Biochemist: The target is vertebrate BRISC and BRCA1-A complex member 2: LCVCVREQVQYITQGYQKRREYIAAFLSHFGESIAEYDAEGFTKISLLLEGLEFFFMVHIVELPLYFPRDQPTFTFQSVYQYGSTGQPFVQVQKSYPYSPRWDGNEMAKRARVYFEEFSPQFREAAVANGKP

The starting nanobody, numbered sequentially along its chain, is: QVQLVETGGGLVQPGGSLRLSCAASGFLSDSIVAGWARQVPGKGLEWVSYILGSGRTRYQDSVKGRFTISRDNAKSTVYLQMNSLKPEDTAVYYCATINLGTSSGLARTSWGQGTQVTVSS

This is the structural model for those sequences.
Amino acid sequence: LCVCVREQVQYITQGYQKRREYIAAFLSHFGESIAEYDAEGFTKISLLLEGLEFFFMVHIVELPLYFPRDQPTFTFQSVYQYGSTGQPFVQVQKSYPYSPRWDGNEMAKRARVYFEEFSPQFREAAVANGKP
Amino acid sequence: QVQLVETGGGLVQPGGSLRLSCAASGFLSDSIVAGWARQVPGKGLEWVSYILGSGRTRYQDSVKGRFTISRDNAKSTVYLQMNSLKPEDTAVYYCATINLGTSSGLARTSWGQGTQVTVSS
């Protein structure tokens, strides 16, 4: 019982450190694109991806409690299109190339590659299914 | 909720100038983006120029050198100075701001009602 509680505290503490590492890497790799991040719990970071074509923001909506074992959720949001209820058009991505063994810098580099590869698909979906 | 009101549109000859103003009901310094988009006939909505929260400005390639965006945070106003206007600049110009929601983290875009700019000989 005492061992289980100590292990839970260690795991939560390690999760906090890994989340902080992840966000620090994103700040370094994305620089000007950073719009906001959670500076207390390091649970979220928001990017404004610049382009004359659109299509921004990628929210790193939540870094989960058991990060890096559990992967972050990426939310892509349109600034041009809306859903049927008037909310911004979004797509949530929970399945993308990810390893819990990557350090923060590798995770940021891999995320950049994924954002670049996914953005055209997101744009097509927003134009086809969103309302301007 | 930020309310935005554009002024300054109108009819102008090619080569002319217009200055658009956008009065905001909230603090522009809290916005991660403030700027101008336009609806060109037969095309979708496109960003023309904007100011990031850092103060850095960006311009669509087709307007670089001709348009200048500026912001007066004390007056909660964004300006777009449009010089050397061309017929292809004809559009409804919308002021827009992007703010982050405190709980959801999703961005919220506020749009003005638009002001018509027509460049015609």

Every structure and binding outcome here is computed, with none measured in the lab.

Is the G105Q mutant predicted to bind more tightly or more loosely than the starting design?

Structural biologist: More loosely. The binder's Gly105, in CDR3, only grazes target His59, and with glutamine there is no reliable pose to explain the loss. The starting sequence remains the working design.

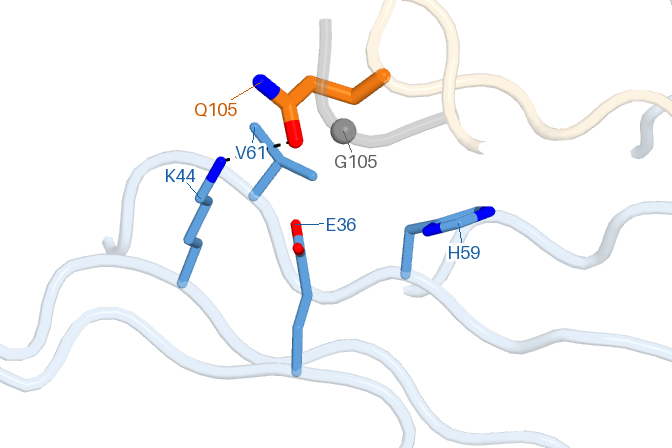
G105Q near target Glu36, Lys44, His59 and Val61, with the old side chain gray, the new one orange and target residues blue. In every panel, a dashed line is a polar contact in that particular model; the text goes by what most predictions agree on, which may be fewer bonds.

Biochemist: How would you characterise the predicted effect of Y50R?

Structural biologist: Unfavourable: binding suffers. The binder's Tyr50, in CDR2, brushes target Glu50. Arginine might seem a natural partner for that acid, but the mutant has no dependable pose to show such a pairing. We keep tyrosine.

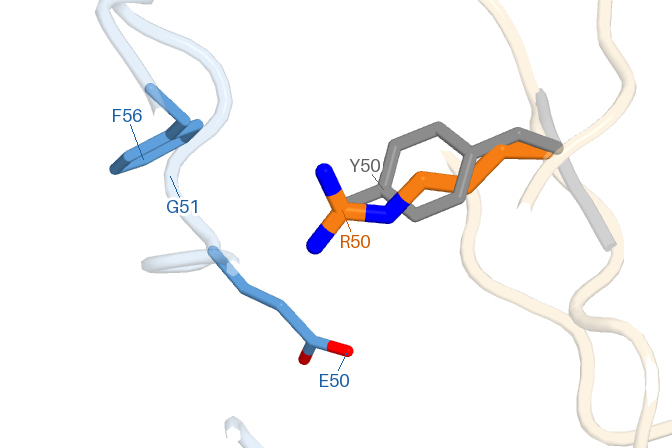
Y50R overlaid on the earlier pose, with target Glu50, Gly51 and Phe56.

Biochemist: Does a mutant with L52T, R58G and L106F retain less predicted affinity?

Structural biologist: No, about the same, though it docks differently. In CDR2, Gly58 gives up arginine's salt bridges to target Glu32 and Glu50, while position 52 trades a faint contact with target Leu48 for packing on Val5. In CDR3, Leu106 skims target His59, Thr75, Gln77 and Val90, whereas Phe106 just reaches Leu65. The working design stays.

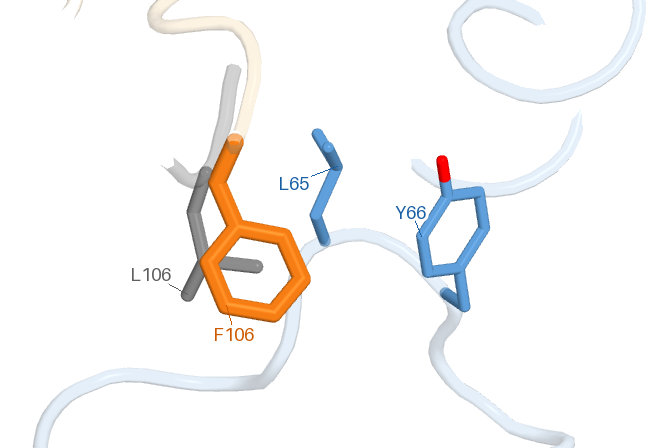
L106F with target Leu65 and Tyr66, the old binder overlaid on the new pose.

Biochemist: Is L106P expected to bring about stronger binding?

Structural biologist: No, predicted binding weakens sharply, and no convincing pose emerges. Leucine's contacts are light, so the cause may lie in the backbone: proline restricts it and could distort CDR3. Leucine stays.

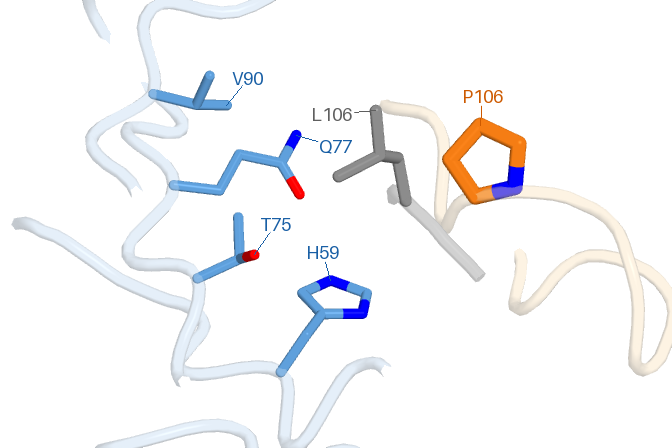
L106P overlaid on the earlier pose, with target His59, Thr75, Gln77 and Val90.

Biochemist: Would the A107Y mutant be predicted to outcompete the working design?

Structural biologist: Yes, plausibly by a wide margin. Ala107 in CDR3 offers only a backbone hydrogen bond to target Gln77. Tyrosine keeps it, packs against target Glu36, Ser46, Val58 and Ile60, and hydrogen-bonds to Glu36 and Ser46. A ring with a polar tip seems well suited to this partly greasy, partly polar patch of strands.

The pose also shifts. The binder's Tyr50 gains packing on target Phe56, and its Arg108 bonds to the backbone of target Gly86, while its Ile32 and Leu100 lose packing on target Met57 and Glu36, respectively. This becomes the working design.

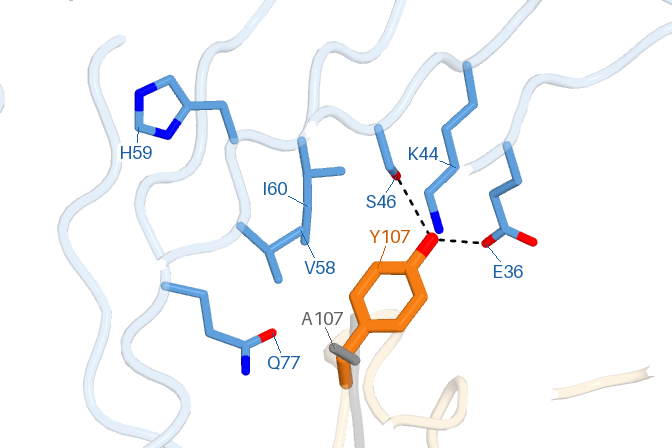
A107Y among target Glu36, Ser46, Val58, Ile60 and Gln77.

Biochemist: With Y50R, L106K and Y107F together, is modelled binding tighter or looser?

Structural biologist: Much looser, with no trustworthy pose. Charges replace two binder residues that now pack on nonpolar surfaces, Tyr50 on target Leu48 and Phe56, and Leu106 on target Pro88 and Val90. Phe107 also lacks tyrosine's hydrogen-bonding hydroxyl. Any of these could matter, and none is kept.

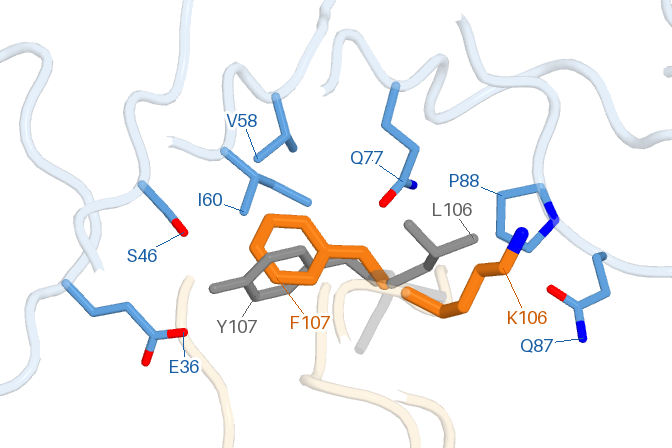
Y107F and L106K overlaid on the earlier pose, with target Glu36, Ser46, Gln77 and Pro88.

Biochemist: What is the predicted effect of G53P, R58K and T109D?

Structural biologist: Strongly unfavourable, so we discard them. In the working design, Gly53 in CDR2 has no persistent contact, Arg58 forms a salt bridge with target Glu32, and Thr109 in CDR3 bonds to the backbone of target Val79. Lysine preserves the charge, but without a credible pose I can't say which substitution does the harm.

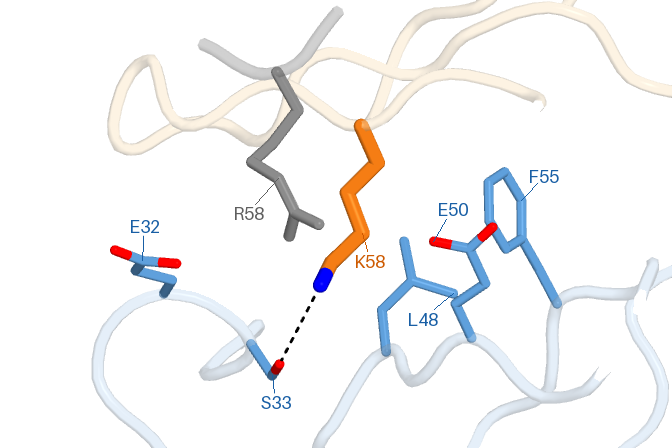
R58K near target Glu32, Leu48 and Glu50.

Biochemist: Do R56Q, R58N and T109I leave less predicted affinity?

Structural biologist: Yes, far less, and the model settles on no pose. Both CDR2 arginines meet target Glu32, Arg56 by packing and Arg58 through its salt bridge. Neutral amides remove that charge complementarity, and Ile109 has no hydroxyl to offer the target's Val79 backbone. Both explanations are plausible, and the working design stands.

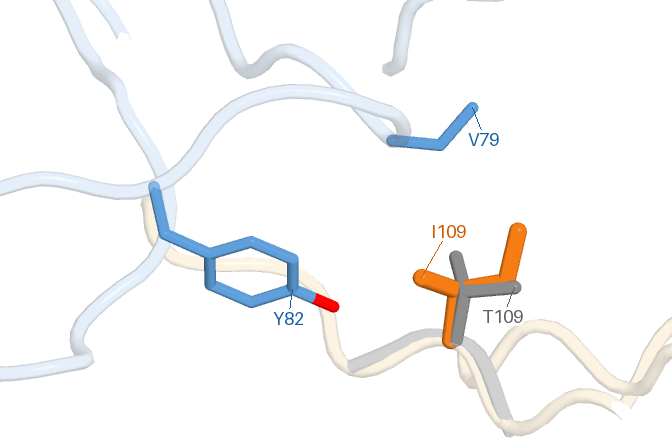
T109I overlaid on the earlier pose, with target Val79 and Tyr82.

Biochemist: Does combining I32L, L52I and Y107I strengthen computed binding?

Structural biologist: No, it weakens greatly, leaving the pose uncertain. The binder's Ile32, in CDR1, rests on target Ala35 and Glu36, while its Leu52 grazes target Glu32, Ile34 and Leu48. Those two swaps look mild, so I suspect the loss of Tyr107's ring and hydroxyl, though this mutant doesn't isolate it. Nothing carries forward.

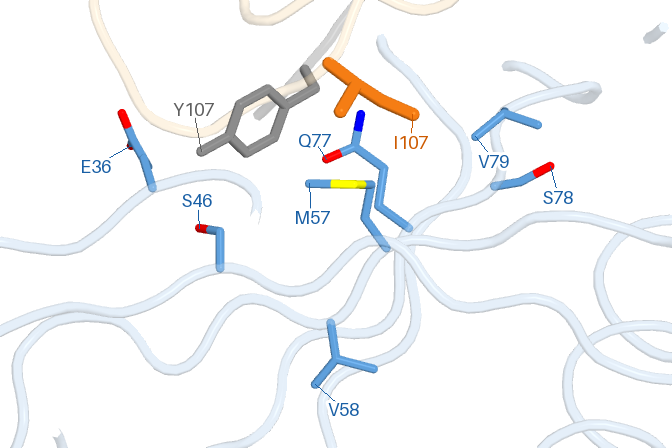
Y107I near target Glu36, Ser46, Val58 and Gln77.

Biochemist: In the model, would a mutant with Y50D, L52F and G105R outcompete the working design?

Structural biologist: Yes, plausibly it would. Phe52 turns leucine's glancing contacts into packing on target Ser33, Ile34, Ala35 and Leu48. Where Gly105 only brushes target Lys44 and Ile60, Arg105 makes a salt bridge with Glu62, a hydrogen bond to Thr75 and a backbone hydrogen bond to Lys44. Asp50, by contrast, hardly reaches target Leu48 and Phe56, where tyrosine packs.

Elsewhere, the binder's Arg56 and Arg58 gain bonds to the backbones of target Ile34 and Leu48, respectively, and its Ile98 packs on Leu48. The credit can't be divided, and all three substitutions enter the working design.

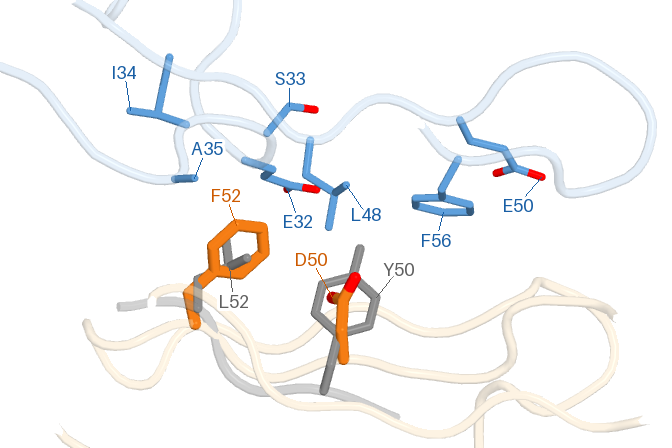
L52F and Y50D with target Ser33, Ile34, Ala35, Leu48 and Phe56.

Biochemist: Is the L100Y mutant a tighter or a looser binder in the predictions?

Structural biologist: Far looser. Leu100 in CDR3 has no steady partner at this stage, whereas tyrosine packs on target Glu36 and hydrogen-bonds to it. The added contacts don't explain the loss, and we keep leucine.

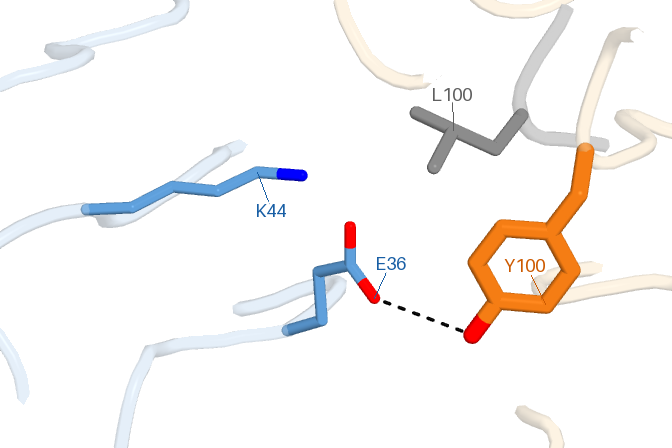
L100Y beside target Glu36 and Lys44.

Biochemist: How would you describe the computed effect of D50E?

Structural biologist: Very unfavourable, with no reliable pose. The binder's Asp50 sits at the edge of target Leu48 and Phe56. Glutamate's extra methylene might push the charge against those nonpolar side chains, but that is an inference. Aspartate stays.

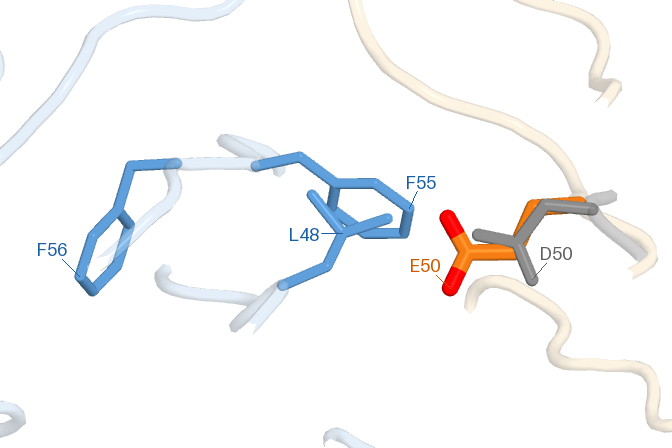
D50E near target Leu48, Phe55 and Phe56.

Biochemist: Does the D50P mutant retain less predicted affinity?

Structural biologist: Yes, much less. Proline packs on target Leu48 and Phe55, but the pose shifts. The binder's framework Trp47 gains contacts with target Val79 and Tyr80, while its Val33 and Ile98 come off Leu48 and its Tyr107 loses the bond to target Ser46. Those losses may outweigh the new packing. We keep aspartate.

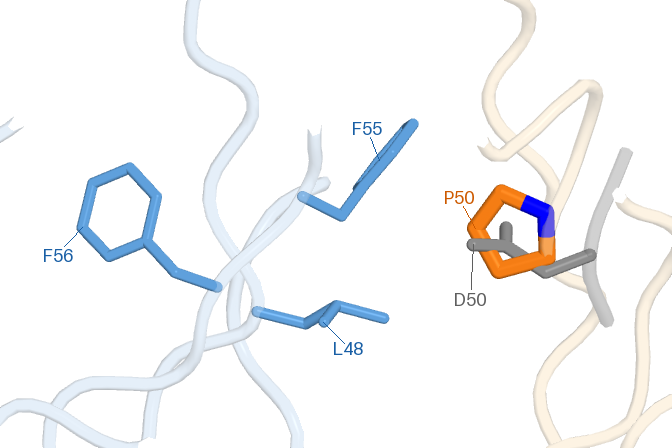
D50P with target Leu48, Phe55 and Phe56.

Biochemist: Are N99D and L106Y together expected to give stronger binding?

Structural biologist: Yes, predicted binding improves, and both join the working design. Position 99 in CDR3 makes no lasting target contact with either residue. Tyr106 packs on target Pro88 and Val90, as leucine does, and the binder's Thr109 loses a backbone bond to target Tyr82. A flat ring may suit the proline better, but the contacts don't account for the gain or assign it to either substitution.

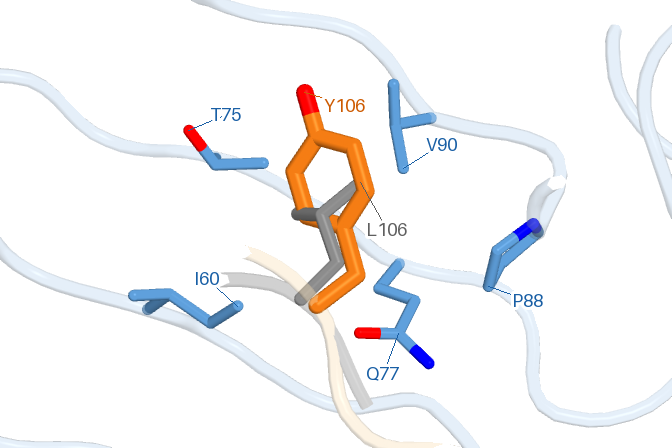
L106Y near target Ile60, Thr75, Pro88 and Val90.

Biochemist: Would a mutant with R58F and Y106R be expected to outcompete the working design?

Structural biologist: No, plausibly it would lose badly, and no firm pose is found. Arg58 packs on target Glu32 and Phe56 and bonds to the backbone of Leu48, which a phenylalanine side chain cannot do. Arg106 puts a charge where tyrosine covers the nonpolar target Pro88 and Val90. Either could be costly, and neither is kept.

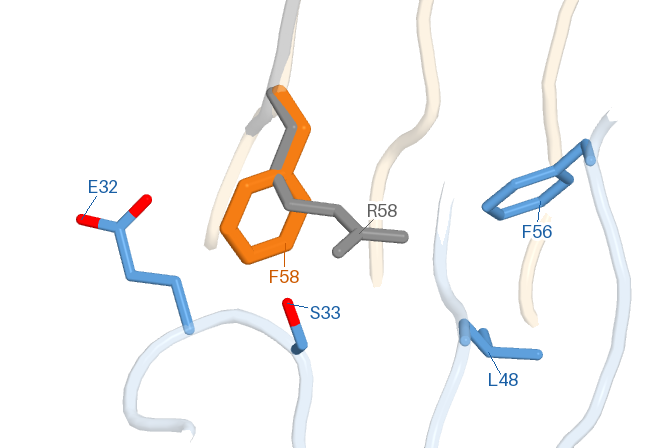
R58F overlaid on the earlier pose, with target Glu32, Leu48 and Phe56.

Biochemist: Do D50Y, Y106W and Y107F make predicted binding tighter or looser?

Structural biologist: Much looser, despite extra packing. Tyr50 rests on target Phe56, which aspartate only grazes, and Trp106 spreads beyond target Pro88 and Val90 to Ile60, Thr75 and Gln87. Phe107 keeps the ring's packing and the backbone bond to target Gln77, but loses the hydrogen bonds to Glu36 and Ser46. The binder's Thr109 also stops packing on target Val79. The missing hydroxyl is a suspect, though not isolated here. The working design is unchanged.

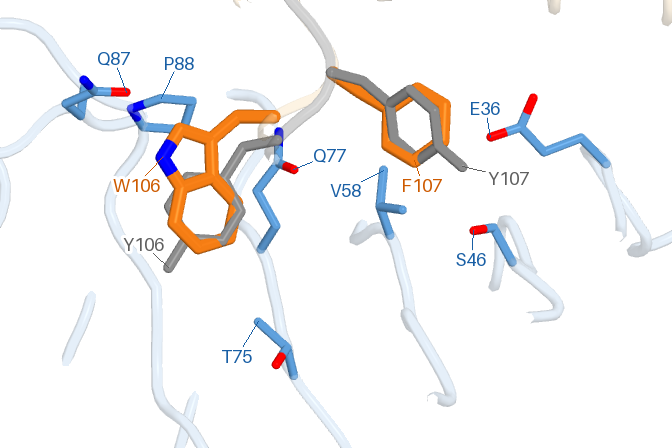
Y107F and Y106W with target Glu36, Ser46, Val58, Gln87 and Pro88.

Biochemist: What is the predicted effect of Y107K?

Structural biologist: Strongly unfavourable. Lysine forms a salt bridge with target Glu36, packs on Met57 and keeps the backbone bond to Gln77, but gives up the Ser46 bond and the packing on Val58 and Ile60. The binder's Trp47 also leaves target Phe56, its Arg56 loses a bond to the target's Glu32 backbone, and its Thr109 now bonds to target Tyr82 through the backbone instead. An ion pair apparently cannot replace tyrosine's combination of packing and hydrogen bonds, so tyrosine stays.

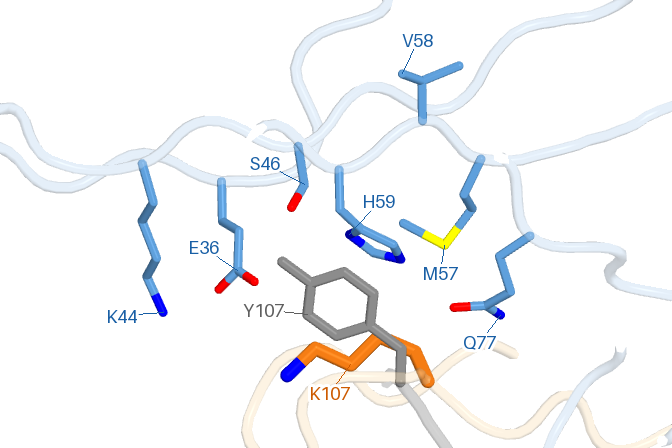
Y107K among target Glu36, Ser46, Met57, Val58 and Gln77.

Biochemist: Which design comes out best overall?

Structural biologist: The one carrying Y50D, L52F, N99D, G105R, L106Y and A107Y. It has a confidently modelled interface and is predicted to bind far better than the start.

Its sequence is: QVQLVETGGGLVQPGGSLRLSCAASGFLSDSIVAGWARQVPGKGLEWVSDIFGSGRTRYQDSVKGRFTISRDNAKSTVYLQMNSLKPEDTAVYYCATIDLGTSSRYYRTSWGQGTQVTVSS

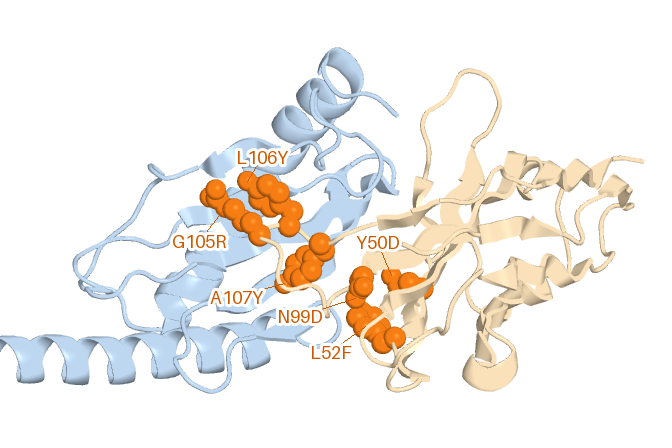
The final complex, with the target pale blue, the binder pale orange and side chains that differ from the start as orange spheres.

Biochemist: What does this target want from a binder?

Structural biologist: The predictions most clearly favour tyrosine at binder position 107, packing on target Val58 and Ile60 while hydrogen-bonding to Glu36 and Ser46. Next door, Tyr106 supplies an uncharged surface for target Pro88 and Val90. Target Leu48 takes hydrophobic side chains, the binder's Val33, Phe52 and Ile98. In CDR2, Arg56 and Arg58 lie against target Glu32 and donate hydrogen bonds to the target's backbone.

The binder's Leu45, Thr109 and Trp111 engage the target's loop at Val79, Tyr80 and Tyr82, while its Glu46, Trp47 and Gln60 meet target Phe54. Asp50, Asp99 and Arg105 belong to the best design, but their individual worth is unresolved, and Arg105's salt bridge is not among the final model's contacts.

The predictions argue against proline at 50 or 106, arginine or glutamate at 50, tyrosine at 100 and replacing Tyr107. Less directly, they discourage positive charge at 106 and removing the CDR2 arginines. They favour preserving packing and hydrogen bonds together over simply adding contacts.